# Side-chain recognition between a minibinder and a bacterial heme-binding protein

The target is a heme-binding protein from bacteria.

Target sequence: MIRSIVLSASLLAATAVSAQDLPTAPYLPLDMAQKAAQAALDACAAEGYAVSVAVVERSGATKVLVKADNSGPHTTGSSIGKAFTSASLGRDTAGLANFIGENPQNDGLRDMDSRLVIQAGGLPVRIGGVLVAGIGVGGAPSGDIDATCARAGLDAIGAE

Starting binder sequence: MEEPVTRAEVKRVAESGDLNEHVAIYKRLAENQGLSGEQAFSLFKSLNSGDVEEALAKFDEVTS

The predicted pose of the binder on its target:
Amino acid sequence: MIRSIVLSASLLAATAVSAQDLPTAPYLPLDMAQKAAQAALDACAAEGYAVSVAVVERSGATKVLVKADNSGPHTTGSSIGKAFTSASLGRDTAGLANFIGENPQNDGLRDMDSRLVIQAGGLPVRIGGVLVAGIGVGGAPSGDIDATCARAGLDAIGAE
Amino acid sequence: MEEPVTRAEVKRVAESGDLNEHVAIYKRLAENQGLSGEQAFSLFKSLNSGDVEEALAKFDEVTS
Repeated sequence: MIRSIVLSASLLAATAVSAQDLPTAPYLPLDMAQKAAQAALDACAAEGYAVSVAVVERSGATKVLVKADNSGPHTTGSSIGKAFTSASLGRDTAGLANFIGENPQNDGLRDMDSRLVIQAGGLPVRIGGVLVAGIGVGGAPSGDIDATCARAGLDAIGAE
Repeated sequence: MEEPVTRAEVKRVAESGDLNEHVAIYKRLAENQGLSGEQAFSLFKSLNSGDVEEALAKFDEVTS
């Protein structure tokens, strides 16, 4: 009598199904956002202009808002809107305004989202070519002066 | 009816950085696919991001 012993090795290799890797994206740290906002505020103040400055994340969340004493109450909203626009559309708000002026049929871009403010004074914040935020200035005598102050903010953090 | 937007066309347009081309292609895609206002804005943001892979991912999402 031959006894066949079949050893069934039921060692199932438990393939470790690790949790899926979550997407990641770079973001502008708070300390850089604060430094940019303060530098923009200071640049306008040096020329005698009381402004508000906002830094808005690509998500649309406001990260920094600073309002100079004596800046108009509307400047908080306009600075946030300009920053939101540049964070969302990756372009200077002056450039977007000029684009609409050259092509009036594209005025509907202003209505794509109620938070858009397509007036000069907003700049995209790019670090290493990556869009991470927008910066917006409101309250200088013109939107071009607002944009110059915003540029000083970007220069302070080495942003493009 | 507008001609279908191809993935290769989206890639070229996203790489161009030309706002005229970004507007033209998002409007054409939004019309052809019947995109909601939120979808159209998300597509336009992706074209303007400077990240071509972001734009292609959004194209794939809205055409699936």

All structures and effects on binding described here are computed predictions, not measurements.

## Step 1: G17K + A40Q

The pair G17K + A40Q is predicted to be severely damaging. In the parent sequence, loop residue G17 hydrogen-bonds through its backbone to target R91, while A40 in helix 3 only grazes target M112. The variant has no reliably modelled binding mode. Losing glycine's flexibility or adding bulk near M112 could be responsible, but the effects cannot be separated.

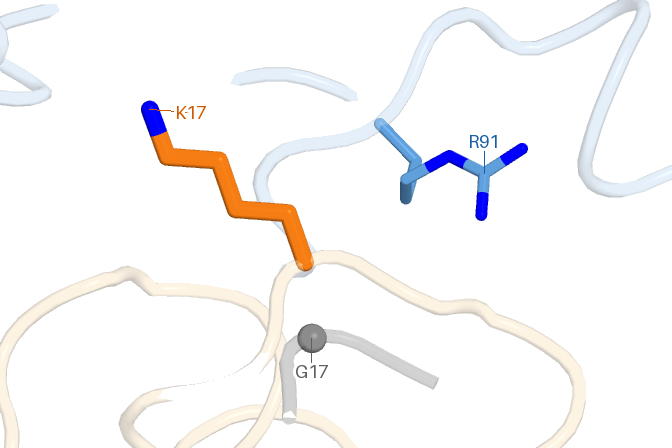
G17K beside target R91, with the old side chain in gray, the new one in orange and target residues in blue. These views use one predicted model apiece and draw its polar contacts as dashes; the text follows the consensus of the predictions, so the two can differ.

## Step 2: K45M

Predicted affinity falls sharply with K45M. The helix 3 lysine lies against target S88, and with methionine the binder's placement becomes uncertain. Methionine keeps a long, flexible chain but lacks the charged, hydrogen-bonding tip, which suggests that nonpolar contact alone is insufficient here.

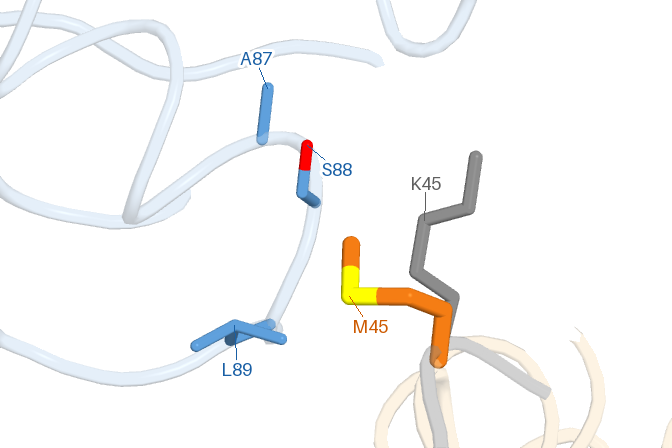
K45M, overlaid on the parent pose, near target A87, S88 and L89.

## Step 3: V23L

V23L is predicted to weaken binding greatly. V23, in helix 2, rests against the ring of target F99, and the leucine variant yields no dependable complex. Since both side chains are hydrophobic, the likely problem is shape: leucine reaches farther and may crowd a close fit.

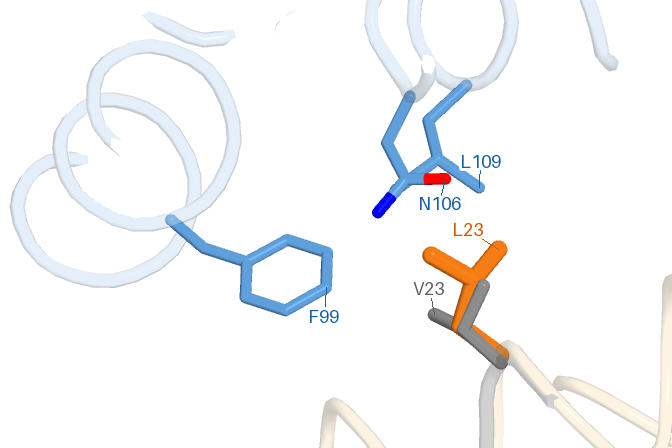
V23L, overlaid on the parent pose, near target F99, N106 and L109.

## Step 4: F44T

The replacement F44T is expected to reduce affinity drastically. From helix 3, F44 meets a hydrophobic patch formed by target L89, L109 and M112. Threonine is much smaller and partly polar, so it probably cannot cover this patch, and no convincing arrangement of the partners emerges.

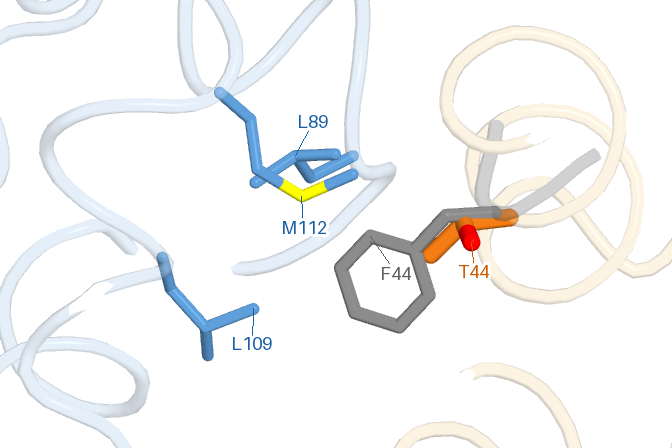
F44T, overlaid on the parent pose, facing target L89, L109 and M112.

## Step 5: H22M

H22M is predicted to be advantageous. The helix 2 histidine hydrogen-bonds to target R91, whereas methionine only brushes that arginine. A hydrogen bond between binder K27 and target N106 also disappears. These contacts do not explain the gain, although methionine's preference for helices might contribute. H22M enters the parent sequence.

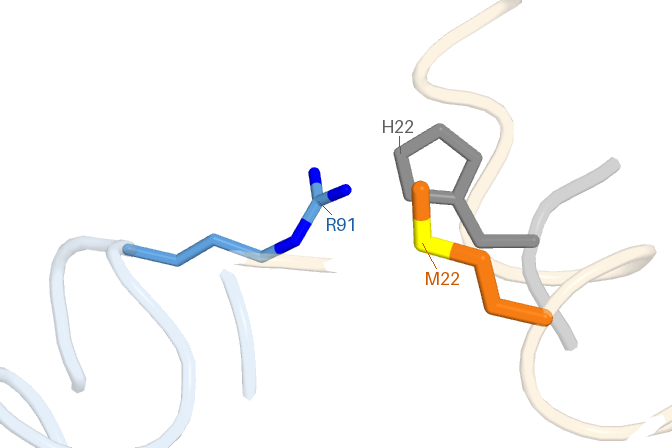
H22M next to target R91.

## Step 6: F44W

With F44W, predicted affinity drops steeply. Tryptophan preserves the aromatic character that phenylalanine presents to target L89, L109 and M112, yet the binder no longer settles in a trustworthy position. Together with the threonine result, this suggests a site that selects for size and shape as well as hydrophobicity.

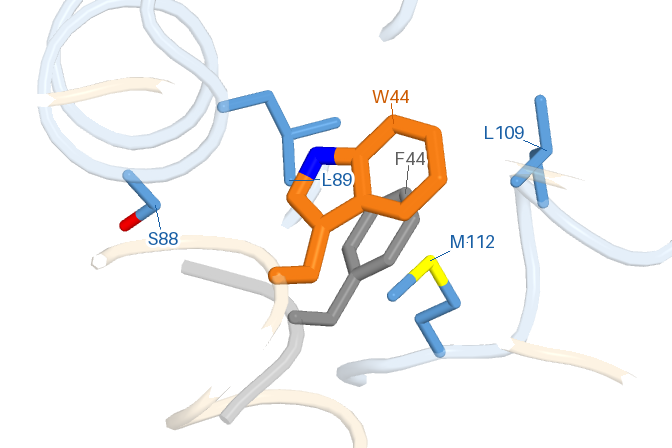
F44W among target S88, L89, L109 and M112.

## Step 7: S46D

S46D is predicted to be strongly deleterious. The serine, in helix 3, has no persistent contact with the target, so no lost interaction accounts for the uncertain docking of the variant. Aspartate adds a negative charge and is a poor fit for the middle of a helix, so the effect may arise within the binder.

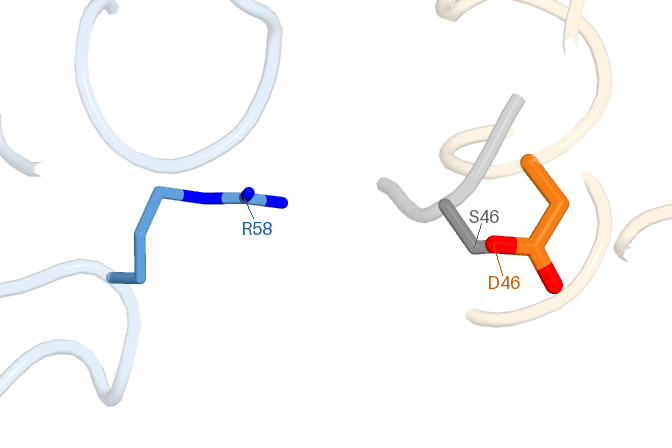
S46D with target R58.

## Step 8: Y26W + F44E

Combining Y26W + F44E is predicted to weaken binding severely, and the modelled complex becomes unreliable. In the parent, Y26 of helix 2 leans on target M112, which also touches binder F44. Glutamate would put a charge against a hydrophobic patch, a plausible cause given the other results at position 44. The contribution of Y26W remains unknown.

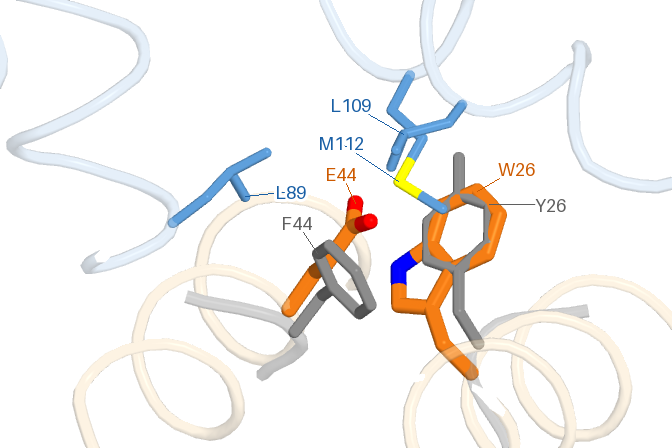
Y26W + F44E, overlaid on the parent pose, near target L89, L109 and M112.

## Step 9: L19Y + Y26R

A large loss of affinity is expected from L19Y + Y26R. These helix 2 positions supply nonpolar contact, L19 with target R91 and F99, and Y26 with target M112. Tyrosine may be too bulky at 19, or arginine too polar at 26. The variant lacks a credible bound structure, and neither replacement can be singled out.

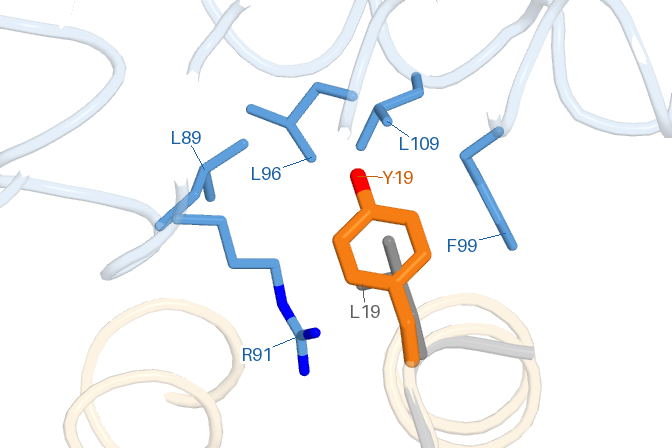
L19Y, overlaid on the parent pose, near target L89, R91, L96, F99 and L109.

## Step 10: N48D

N48D is predicted to be highly damaging. N48, in helix 3, touches target L89 and hydrogen-bonds to target R91. Aspartate might seem a natural partner for arginine, but its binding geometry cannot be modelled with confidence. Possibly a charge is costly to bury beside L89, where a neutral amide can hydrogen-bond at less expense.

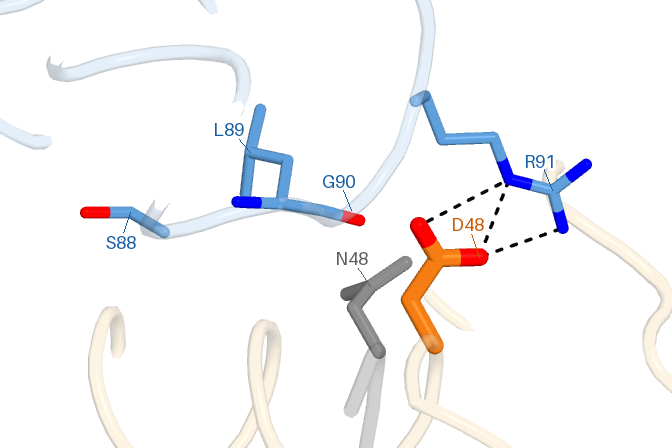
N48D beside target S88, L89, G90 and R91.

## Step 11: F44K + K45Q

Predicted affinity falls far below that of the parent with F44K + K45Q, and no well-defined complex remains. The pair removes both the ring that covers target L89, L109 and M112 and the positive charge beside target S88. Each position has already proved sensitive on its own, so either replacement could be responsible.

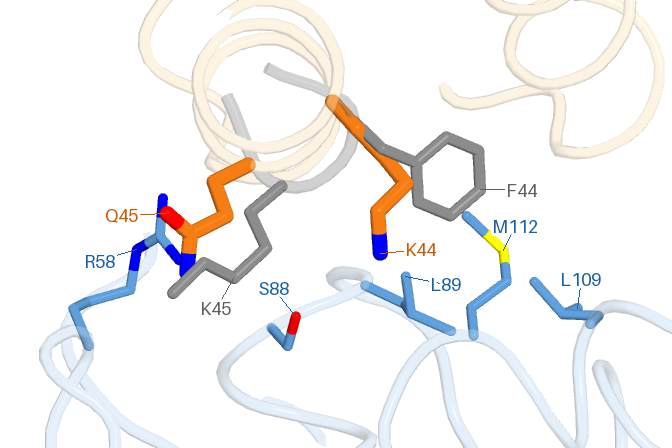
F44K + K45Q near target R58, S88, L89, L109 and M112.

## Step 12: N20Y

N20Y is expected to reduce affinity greatly. In the current parent, N20 of helix 2 lies against target F99 and hydrogen-bonds to target N106. Tyrosine could in principle stack with F99, but the variant finds no secure placement. Its large ring probably cannot reproduce the fit of the compact amide.

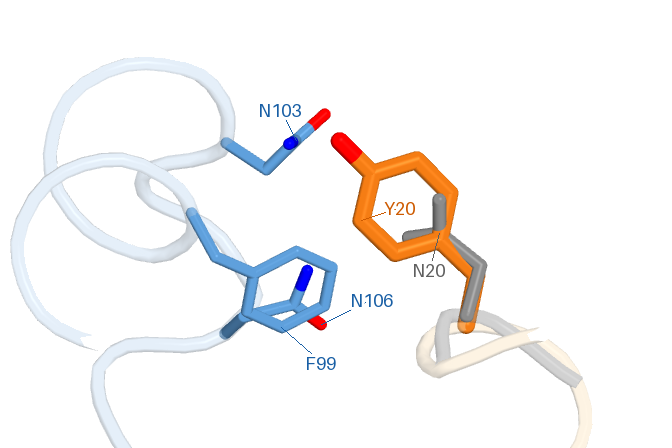
N20Y, overlaid on the parent pose, near target F99, N103 and N106.

## Step 13: N20D

N20D is predicted to be very deleterious, again leaving the binding mode unresolved. Aspartate matches asparagine in size, but it cannot donate a hydrogen bond to target N106 and would bring a charge next to target F99. The two results at position 20 suggest a preference for a side chain that is both small and neutral.

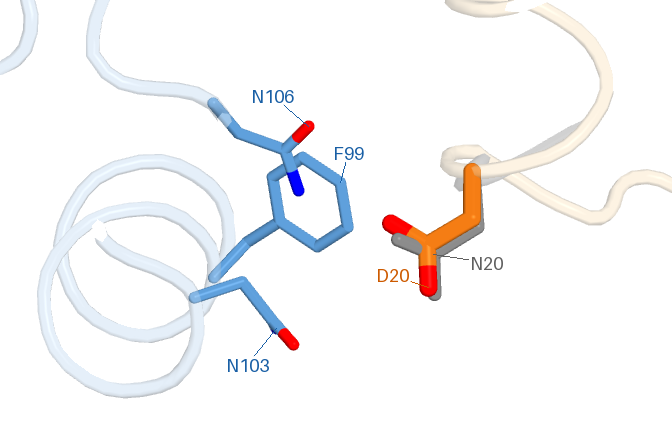
N20D, overlaid on the parent pose, near target F99, N103 and N106.

## Step 14: K45R

K45R is predicted to strengthen binding substantially. Arginine retains lysine's contact with target S88 and adds hydrogen bonds to S88 and to the backbone of target R58. This brings it close to the positive charge of R58, but the new bonds apparently outweigh the repulsion. A guanidinium group can donate hydrogen bonds in several directions, a capacity that methionine lacks entirely. K45R joins H22M in the parent sequence.

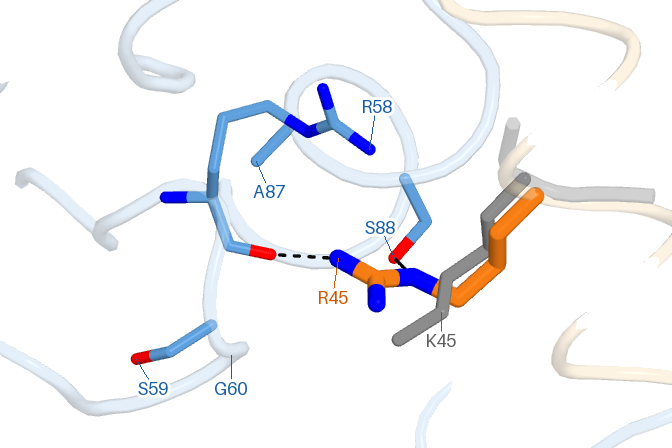
K45R among target R58, S59, G60, A87 and S88.

## Step 15: F41H

With F41H, binding is predicted to weaken markedly. F41 projects from helix 3 to contact target F84, M112, D113 and L116, a mostly hydrophobic group. Histidine keeps a flat ring, but a smaller and more polar one that probably suits this site poorly. The variant's position on the target is left in doubt.

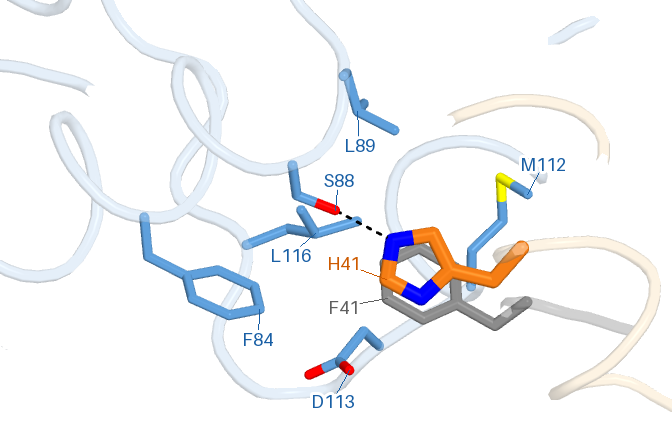
F41H near target F84, S88, L89, M112, D113 and L116.

## Step 16: Q33N + L43A

The pair Q33N + L43A is predicted to be damaging. Neither loop position 33 nor helix 3 position 43 touches the target consistently, before or after, so the interface offers no explanation. Shortening the leucine might loosen the binder's own packing, but its effect is not isolated. The parent is unchanged.

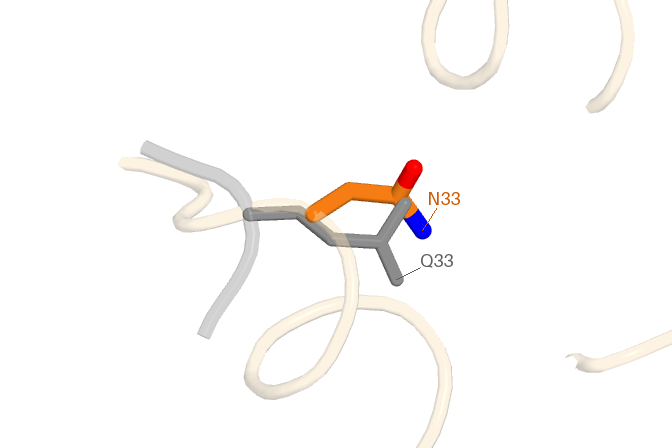
Q33N, with no target residue close enough to be drawn.

## Step 17: Q33N + G37K

Q33N + G37K is expected to enhance affinity. Position 33 still makes no lasting contact, and neither does the original G37 in helix 3. K37, however, hydrogen-bonds to the backbone of target D111 and lies along target M112, a setting suited to lysine's polar tip and hydrocarbon stem. These contacts make G37K the likelier source of the gain, although it is never tested alone. Both replacements are kept.

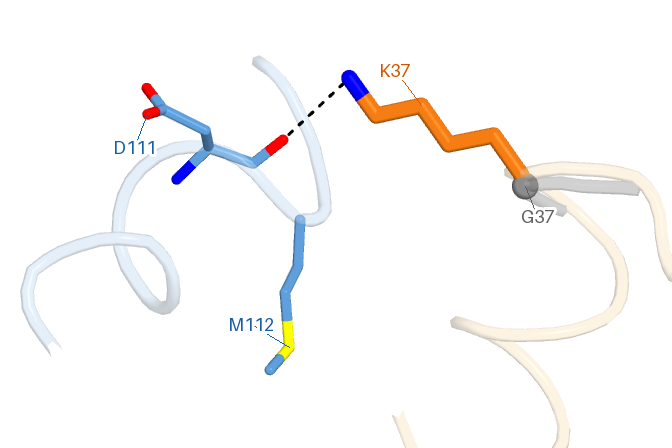
G37K beside target D111 and M112.

## The resulting design

The best design carries H22M + Q33N + G37K + K45R. Its interface is modelled with confidence, and it is predicted to bind much more strongly than the starting binder.

Final binder sequence: MEEPVTRAEVKRVAESGDLNEMVAIYKRLAENNGLSKEQAFSLFRSLNSGDVEEALAKFDEVTS

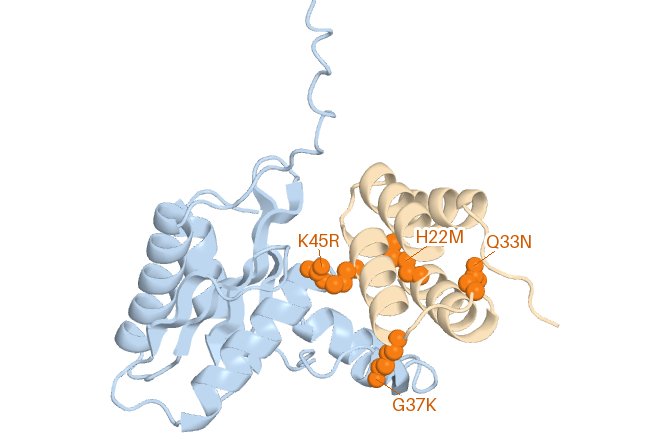
The final complex, with the target in pale blue, the binder in pale orange and side chains that differ from the start as orange spheres.

## What the target asks of a binder

The predictions favor a closely fitted hydrophobic center. Binder F41 covers target F84, M112 and L116, and binder F44 covers target L89, L109 and M112, with phenylalanine preferred over every alternative tried. From helix 2, a compact V23 meets target F99 and M112. Binder L19 and Y26 extend this surface, although they are altered only in paired replacements.

Around this center, the predictions favor specific polar groups: neutral asparagine at binder positions 20 and 48, and arginine at 45 to reach target S88 and the R58 backbone. Lysine at 37 probably helps by reaching the target D111 backbone, and methionine is preferred to histidine at 22 for reasons the contacts leave open. The design also retains the hydrogen bond from the binder G17 backbone to target R91, and a salt bridge from binder E54 to target R58 whose importance is untested.

The changes to avoid, on these predictions, are resizing or adding polarity to the central phenylalanines, enlarging positions 20 or 23, placing methionine at 45, and introducing aspartate at 20, 46 or 48.